Client: Which surface of the target, the flagellar assembly protein FliH from the Telluria group, does this minibinder cover?

Target sequence: MASILRSPPLSDQKRKLPSRRQRVQPPAEATLPAASSEASPTASPAASPVSAAAPQPDLQALIDQARESVLAQFKQEAETAREMGRQRGLQEGREAGAAESRQAFAAELARMRSIVDKLHGAVENGVAGLEEMAVAIAFESVCRILGDKAITAEGVRGIVRETVSHVAARDGVTVRLHPDDLSALRSVGALEAPADNGAPVSWVADTTLALGGCIVEGGGGELDARLDTQIERLRAALLAARGA

Starting binder: NDDDDDDRSRIIALLVLPLLIAAFKYLKANGIEISEKELKKFYKDLKKQFKKRGINVDYAKIIYEVMKEVVKQ

Co-folded model of the target and the binder:
């Protein structure tokens, strides 16, 4: 793929499994478009328990909410533009000017409504090519952000700090991560700092973890912030959310 | 014609934006934050992706501005 990932090997996609992977599911099926075609909702009932281990607000619900919000925002902008056009027409003080301003505003509103209607029609008519392209764009964008994040010591440090802050353990936390990431944190002086709440932090190198992210244990809980795992979960959810 | 190409670009952007919003919120809920610096890189990469696919890059700017607000939440 014409990825911009040049320094860490192309394996950014395959760390995984791979740029479209994640989750507790076995990551063996990280194939591109074929998986999206076969992820038809009809076949999902049996796969639903596999895809959602202890689901919080799942990504599908977030997608639906975001779609509604985007559409509402466009409709609201169109109404605002109509009101501004009416106010400008009244300010000019001419009956013909007011009518022309109202007509220009109505034409722009109609154009915006046509775009929204085309989007609804494209979804209803199953324009799968545009949906597949949108999924590919969204996933590649996220993978590039997370890949760059996994390469730098500051990216790893940020992930560890956020993950530790979500594990509310007073007695201390244990952070497990790849030895190379541990070395990177040492080189920027991050290993001596306690957690933000003052709890001690124990560091464990673990060669079984991929680069990028960590697992944090403490209290009675464990939080898995491995980037390759989260990337694969995201890939699967985005492919399923296409609705085809 | 230019209006049809721009409409295609708008449709694609409207399909991409909710996916990105949901993805960023999902990552945040799992403890993975996206910094302002990383978001600027995202914007540069998004423009390259749009250009490569013949999508009007002005929509990448709109997506970027929305994603800046999403990251703040």
């Amino acid at each position: 793929m014409a990825s911009i990932l040049r320094s860490p090997p192309l394996s950014d996609q395959k760390r995984k499994l791979p740029s479209r992977r994640q989750r507790v599911q076995p990551p063996a099926e990280a194939t591109l478009p074929a998986a999206s075609s076969e992820a038809s909702p009809t076949a999902s009932p049996a796969a639903s328990p596999v895809s959602a281990a202890a689901p919080q607000p799942d990504l599908q619900a977030l997608i639906d909410q975001a779609r509604e919000s985007v559409l509402a925002q466009f409709k609201q902008e169109a109404e605002t533009a109509r009101e501004m056009g009416r106010q400008r027409g009244l300010q000019e003080g001419r009956e013909a000017g007011a009518a022309e301003s109202r007509q220009a505003f109505a034409a722009e509103l109609a154009r915006m409504r046509s775009i929204v209607d085309k989007l609804h029609g494209a979804v209803e008519n199953g324009v799968a090519g545009l949906e597949e392209m949108a999924v590919a764009i969204a996933f590649e964008s996220v993978c590039r952000i997370l890949g760059d994040k996994a390469i730098t010591a500051e990216g790893v440090r940020g992930i560890v700090r956020e993950t530790v802050s979500h594990v509310a353990a007073r007695d201390g936390v244990t952070v497990r991560l790849h030895p190379d990431d541990l070395s990177a944190l040492r080189s920027v002086g991050a290993l001596e700092a306690p957690a933000d709440n003052g709890a001690p932090v124990s560091w464990v190198a673990d060669t079984t973890l991929a680069l990028g992210g960590c697992i944090v244990e403490g209290g009675g809980g464990e939080l898995d912030a491995r980037l390759d795992t989260q990337i694969e979960r995201l890939r699967a959810a985005l492919l399923a959310a296409r609705g085809a | 014609n230019d209006d049809d190409d721009d409409d295609r670009s708008r449709i694609i952007a409207l399909l991409v934006l909710p996916l990105l919003i949901a993805a960023f919120k999902y990552l945040k809920a799992n403890g993975i934050e996206i910094s302002e610096k990383e978001l600027k890189k995202f914007y540069k990469d998004l423009k390259k992706q749009f250009k490569k696919r013949g999508i009007n890059v002005d929509y990448a700017k709109i997506i970027y501005e929305v994603m800046k607000e999403v990251v703040k939440q």

Consultant: Mainly a helical stretch from target Leu130 to Lys149, mixing hydrophobic and charged side chains, plus parts of neighbouring helices. The binder meets it with two helices and their connecting loop. All structures and outcomes here are model predictions, untested by experiment. Each design is compared with the best so far, the reference, which is initially the starting binder.

Client: Rate Arg8→Tyr with Pro18→Ala: helps, hurts, or neutral?

Consultant: Hurts, by prediction. Both sit in the binder's first helix. Tyr8 rests on target Leu130, which arginine only grazed, but the smaller Ala18 keeps target Ala66 and loses Arg67. The binder shifts, trading several contacts, so neither substitution can be singled out.

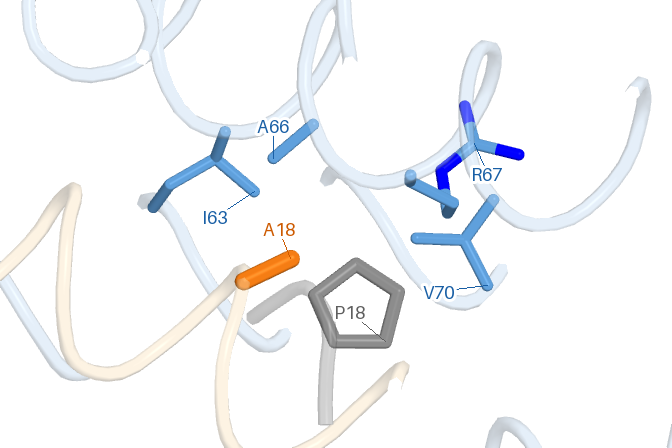
Pro18→Ala near target Ala66 and Arg67, with the old side chain gray, the new one orange and target residues blue. These views use one predicted model apiece and draw its polar contacts as dashes; a bond that most other predictions lack is treated as absent in the text.

Client: If Asp7→Glu and Arg10→Leu were made, would binding suffer?

Consultant: No, it is predicted to hold steady. Glu7 preserves the salt bridge to target Lys118. Leu10 removes a positive charge near target Arg111 but mostly lets go of Ile115, so gain and loss may cancel. The reference stays.

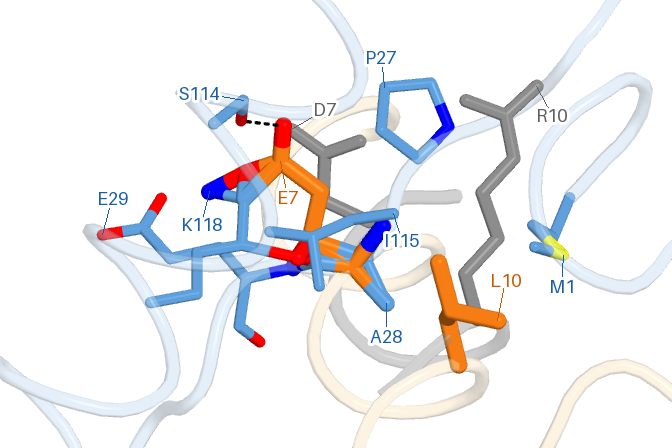
Asp7→Glu and Arg10→Leu near target Ile115 and Lys118.

Client: Might you tell me whether Ala23→Lys with Leu27→Gln makes a weaker binder?

Consultant: Yes, far weaker in the prediction. Binder Ala23 lies just within reach of target Val142 and Leu234, and Leu27 rests on target Leu146. The variant has no reliable placement, plausibly because charged and polar groups are costly to bury against such greasy partners.

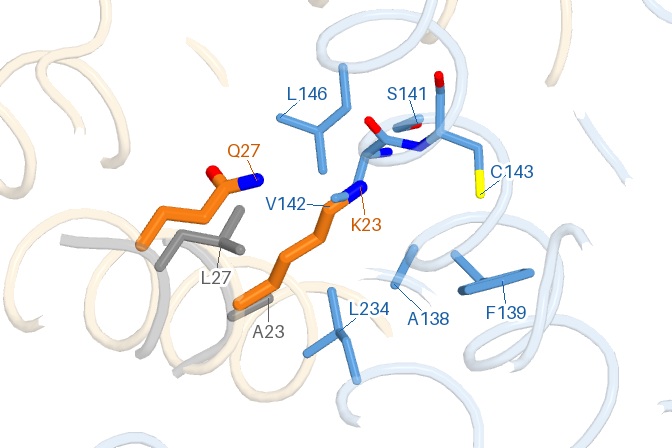
Ala23→Lys and Leu27→Gln overlaid on the earlier pose, near target Val142, Leu146 and Leu234.

Client: How do you rate Glu38→Met with Phe50→Tyr?

Consultant: The pair is predicted to hurt. In the binder's second helix, Met38 touches target Ile145 and Lys149 but cannot keep glutamate's salt bridge to that lysine. Tyr50 meets target Ile137 as phenylalanine did. The lost charge pair is the likelier cause, though the binder also moves.

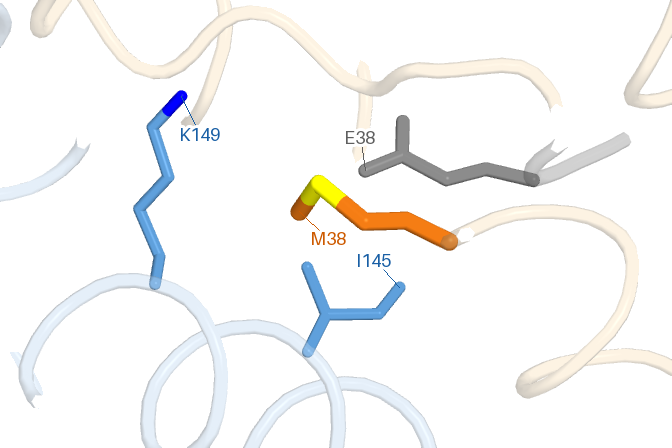
Glu38→Met beside target Ile145 and Lys149.

Client: Would binding suffer with Leu15→Lys and Tyr26→Asn?

Consultant: No, predicted binding actually improves, and this design becomes the reference. Lys15 keeps leucine's contact with target Leu130 and adds a salt bridge to Glu131, suiting a spot where hydrophobic surface borders an acid. Position 26 moves from target Leu59 to Ala237. As the binder resettles, its Leu19 gains target Ala241 and Arg242. The two substitutions share the credit.

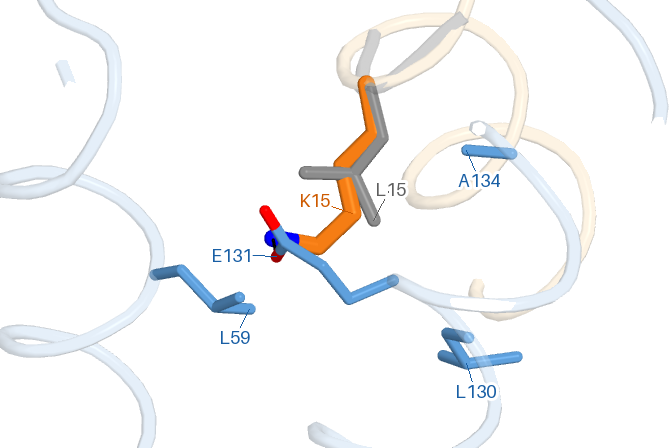
Leu15→Lys near target Leu130 and Glu131, with the old binder overlaid on the new pose.

Client: I wonder whether Leu14→Ala with Asn26→Tyr weakens the binder.

Consultant: Not weaker, just equivalent in the model, so the reference stands. Position 14 now has no lasting target contact with either side chain. Tyr26 lies against target Arg233 and Leu234 instead of Ala237, but binder Asn30 loses its hydrogen bond to Arg233, perhaps offsetting the added packing.

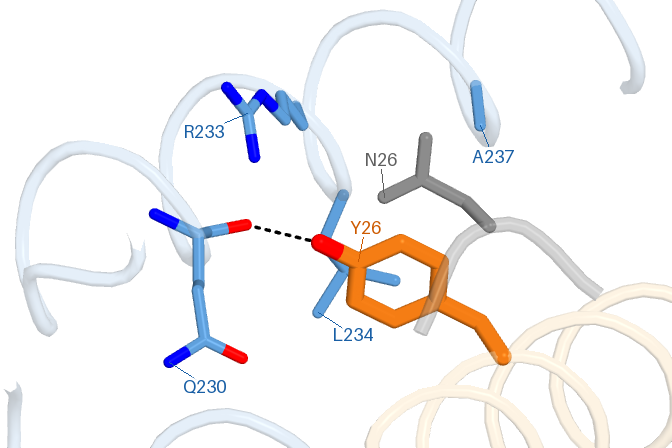
Asn26→Tyr near target Arg233, Leu234 and Ala237.

Client: Does Glu38→Asn with Gln49→Asn help, hurt, or do neither?

Consultant: It hurts predicted binding. Asn38 offers target Lys149 a hydrogen bond in place of a salt bridge. Asn49 still bonds to target Ser141 but no longer lies against Ile137 and Glu140. Shorter side chains may simply reach too little here.

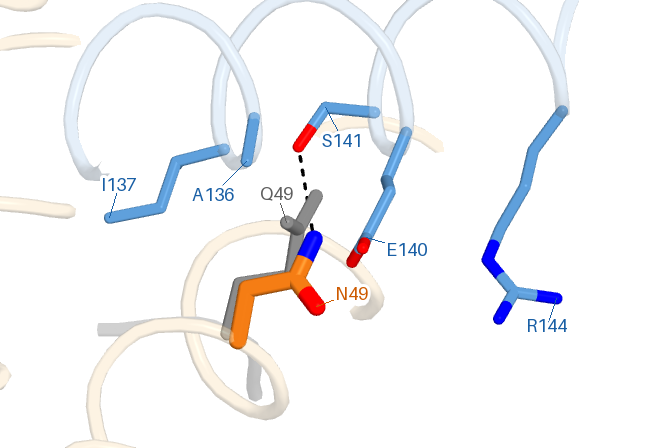
Gln49→Asn near target Ile137, Glu140 and Ser141.

Client: If Ala22→Leu and Phe24→His were made, would binding suffer?

Consultant: Yes, it is expected to suffer badly. In the reference, binder Ala22 skims target Ala241, while Phe24 covers target Val142 and Ile145. The variant finds no dependable pose. Leucine might crowd the first site, or the more polar histidine might suit the second poorly.

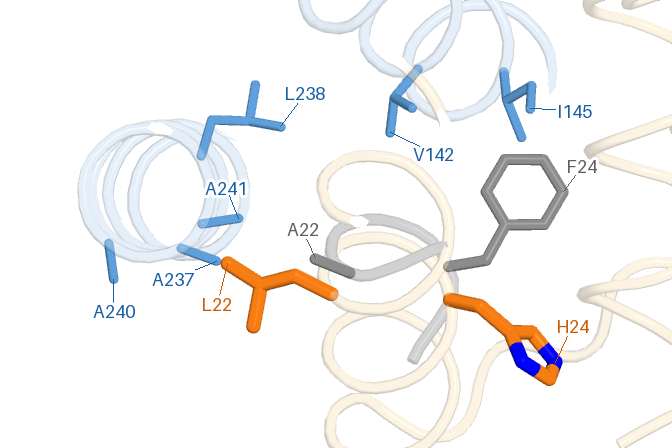
Ala22→Leu and Phe24→His overlaid on the earlier pose, near target Val142, Ile145 and Ala241.

Client: Could you tell me whether Leu14→Ala with Ala22→Val gives a weaker binder?

Consultant: An equivalent one, by prediction. Ala14 stays clear of the target. Val22 fills out against target Ala237 and Ala241, but binder Leu19 loses target Ala138 and Arg242, apparently an even trade. Neither substitution is kept.

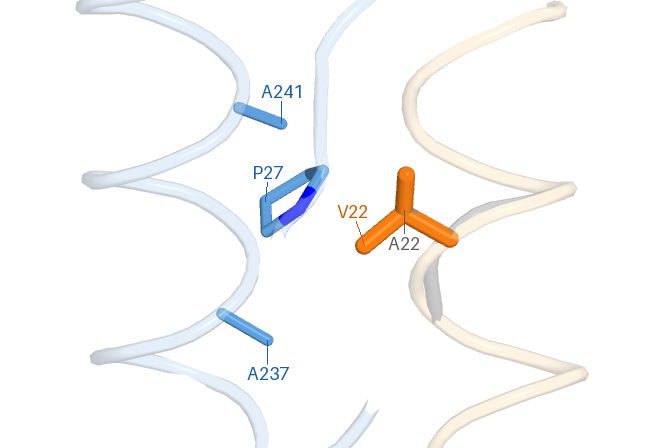
Ala22→Val near target Ala237 and Ala241, with the old binder overlaid on the new pose.

Client: Rate Lys15→Arg with Glu33→Phe.

Consultant: Neutral in the model, leaving the reference unchanged. Arg15 retains the salt bridge to target Glu131 but leaves Leu130. In the loop, Phe33 removes a negative charge beside target Glu162, and the hydrogen bond to target Lys149 survives because it uses the binder's backbone.

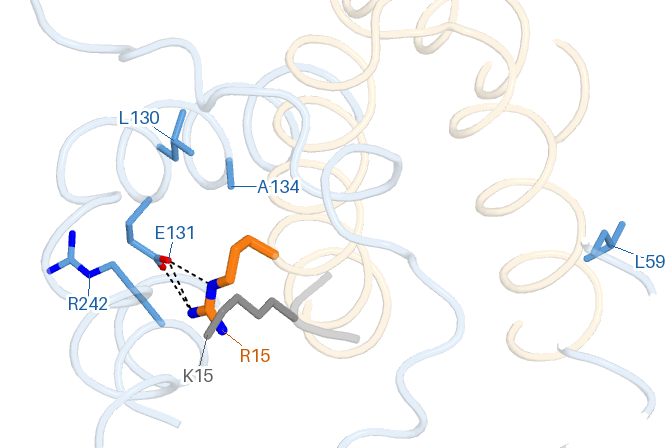
Lys15→Arg near target Leu130 and Glu131.

Client: Would Asn30→Lys and Ile32→Ser make binding suffer?

Consultant: Yes, predicted binding suffers. Lys30 replaces a hydrogen bond to target Arg233 with a positive charge beside that arginine. In the loop, Ser32 bonds to target Gln230 but gives up isoleucine's packing against Leu146 and Lys149. Repulsion and lost hydrophobic cover could both contribute.

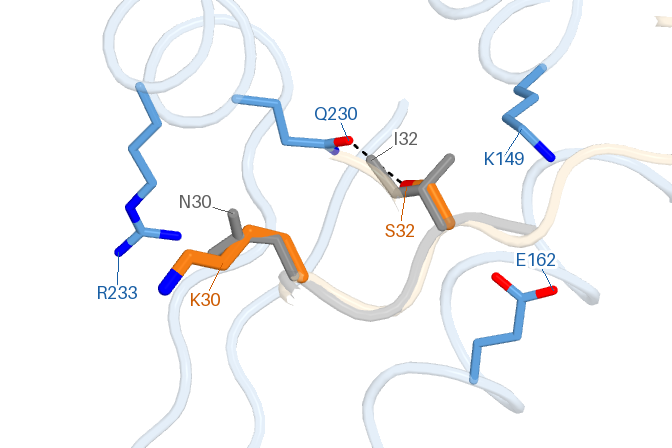
Asn30→Lys and Ile32→Ser near target Lys149, Gln230 and Arg233, with the old binder overlaid on the new pose.

Client: I was wondering whether Leu20→Gly with Glu38→Ile weakens it.

Consultant: Yes, the modelled binder is much weaker. Gly20 nearly abandons target Ala138, which leucine covered, and glycine tends to loosen a helix. Ile38 reaches target Ile145 but forfeits the salt bridge to Lys149. Both helices lose an attachment, which may explain the large drop.

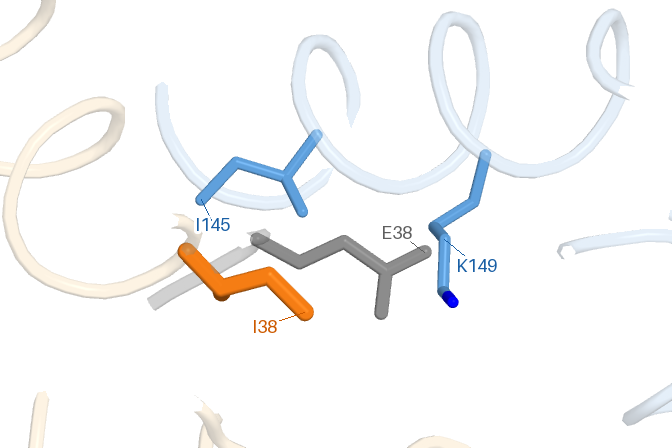
Glu38→Ile beside target Ile145 and Lys149.

Client: Leu27→Pro with Glu38→Gln: helps, hurts, or neutral?

Consultant: Hurts heavily, according to the prediction. Pro27 loses leucine's hold on target Val142 and Leu146 and probably distorts the first helix. Gln38, similar to glutamate in size but uncharged, only brushes target Lys149. The binder shifts, and its Asn26 and Asn30 lose their partners too.

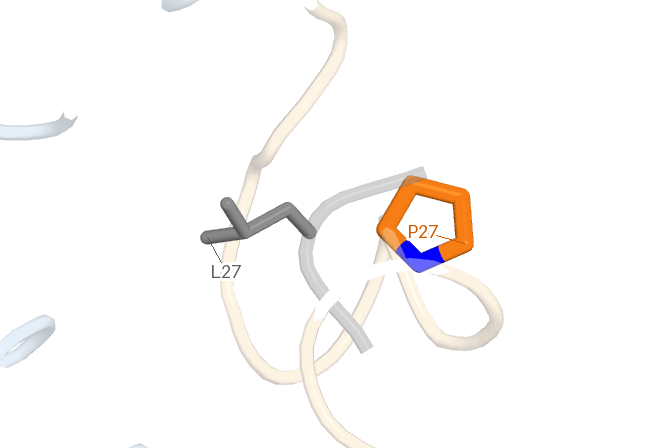
Leu27→Pro, with the old binder overlaid on the new pose and no target residue close enough to draw.

Client: If Leu14→Ala and Phe42→Tyr were made, would binding suffer?

Consultant: No, it is predicted to improve, and both enter the new reference. Tyr42 keeps the ring against target Ile145, exchanges Ser141 for Arg144, and adds a hydrogen bond to Asp148. A hydroxyl suits this polar rim of a hydrophobic patch. Ala14 makes no steady contact, so tyrosine is the likelier contributor, though it is not tried alone.

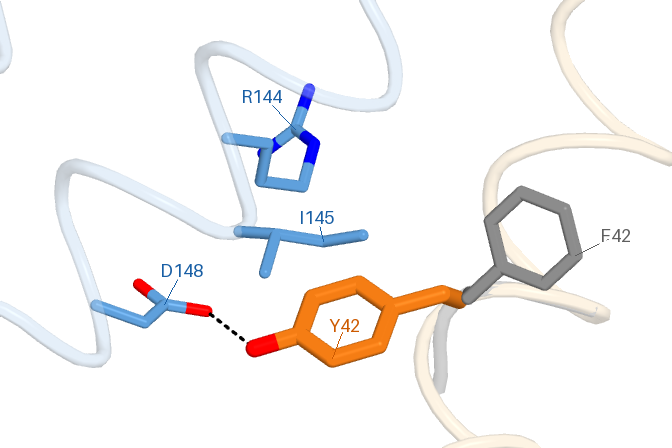
Phe42→Tyr near target Arg144, Ile145 and Asp148, with the old binder overlaid on the new pose.

Client: Might Arg53→Ile with Ile55→Met make a weaker binder?

Consultant: Yes, weaker by prediction. At the end of the second helix, Ile53 keeps target Met133 and Ile137 and adds His120, but loses the salt bridge to Glu140. Met55, like the isoleucine it replaces, hardly reaches the target. These contacts do not settle the cause.

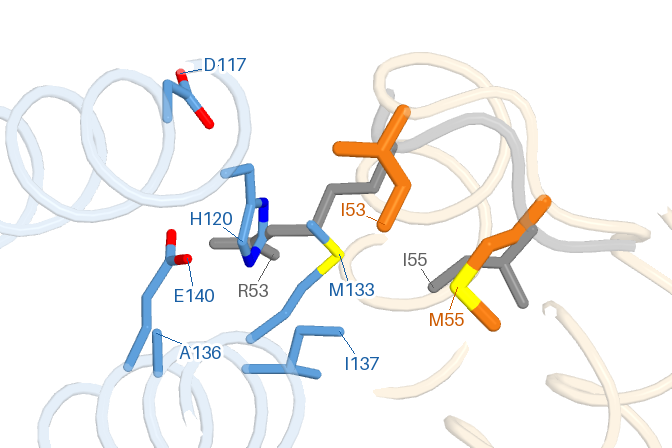
Arg53→Ile and Ile55→Met near target Met133, Ile137 and Glu140.

Client: What is your rating for Ala22→Val with Asn26→Tyr?

Consultant: The pair helps predicted binding and gives the new reference. Val22 sits against target Ala241, which alanine only skimmed. Tyr26 spreads over target Arg233 and Leu234 and hydrogen-bonds to the backbone of Gln230, although binder Asn30 loses its bond to Arg233. Each appeared earlier in a neutral design, so the gain may depend on their pairing or on Tyr42.

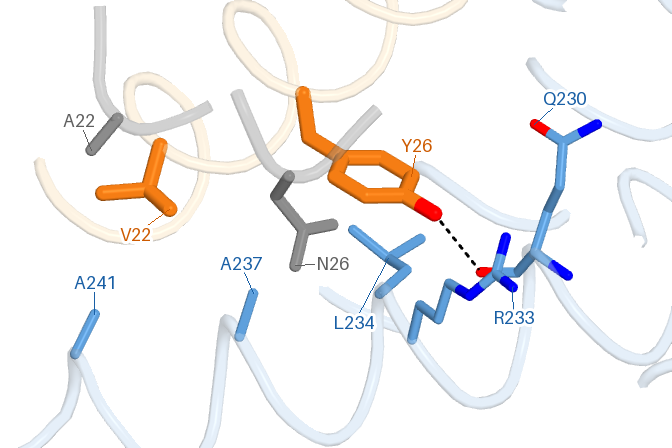
Ala22→Val and Asn26→Tyr near target Gln230, Arg233, Leu234 and Ala241.

Client: Would binding suffer under Asp6→Asn and Arg53→Lys?

Consultant: No, modelled binding holds steady, and the reference stays. Position 6 has no stable target contact either way. Lys53 keeps target Met133 and Ile137 without the salt bridge to Glu140. That bridge therefore looks dispensable, and its loss alone probably does not explain the Ile53 design.

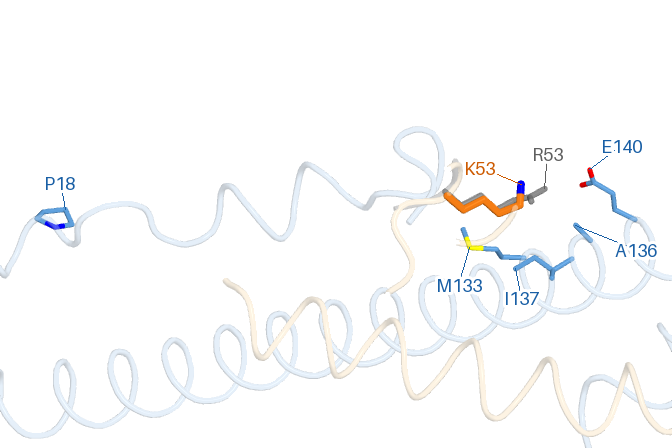
Arg53→Lys near target Met133, Ile137 and Glu140.

Client: Could you say whether Leu27→Tyr with Lys52→Leu weakens the binder?

Consultant: Yes, it is predicted to be far weaker. Tyr27 keeps target Val142 and Leu146 but swaps Ile145 for Leu234. The binder shifts, and its Ile12, Lys15 and Leu19 each lose a contact. Position 52 stays off the target, so the bulky ring is the more probable culprit.

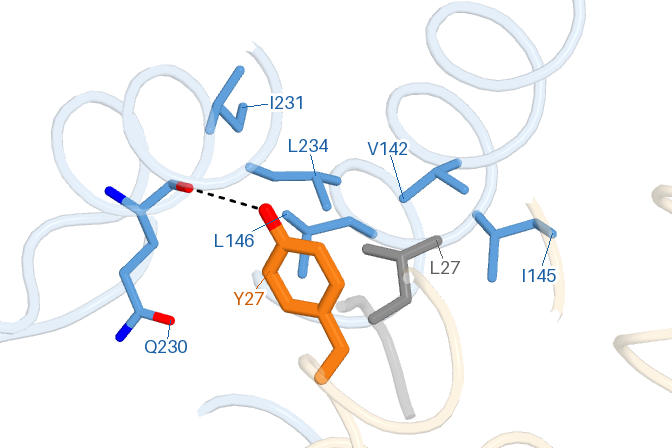
Leu27→Tyr among target Val142, Ile145, Leu146 and Leu234.

Client: Which design is best overall?

Consultant: The one carrying Leu14→Ala, Leu15→Lys, Ala22→Val and Phe42→Tyr, with its original Tyr26 restored. It is predicted to bind far better than the start, with a confidently modelled interface.

Final binder: NDDDDDDRSRIIAAKVLPLLIVAFKYLKANGIEISEKELKKYYKDLKKQFKKRGINVDYAKIIYEVMKEVVKQ

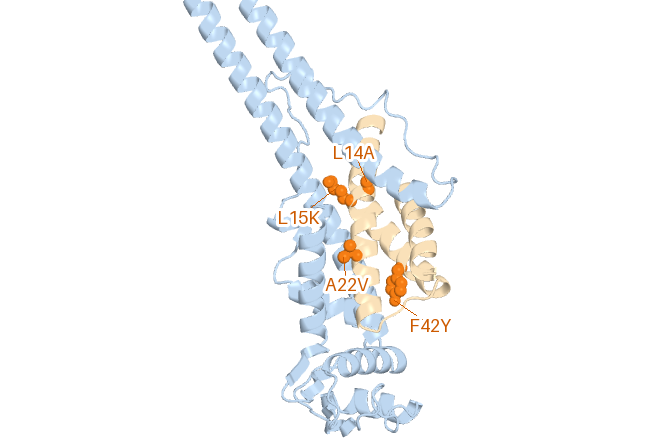
The whole final complex, with the target pale blue, the binder pale orange and side chains that differ from the start as orange spheres.

Client: What does this target want from a binder?

Consultant: The predictions favor a hydrophobic first-helix face: binder Val16, Leu19, Leu20, Phe24 and Leu27 covering the target from Ala134 to Leu146, with Val22 against target Ala241 and Tyr26 against Arg233 and Leu234. In the loop, Ile32 and Ile34 extend that cover.

Around it, they favor matched polar partners: a positive side chain at binder position 15 for target Glu131, Glu38 for target Lys149, Tyr42 for target Asp148, and Gln49 for target Ser141. Binder position 53 accepts arginine or lysine over target Met133 and Ile137.

They disfavor removing the charge at binder position 38, placing lysine beside target Arg233, and putting glycine, proline or polar side chains into the hydrophobic face. Every design replacing Leu27 fares far worse. Since all substitutions come in pairs, these preferences for individual positions remain inferences.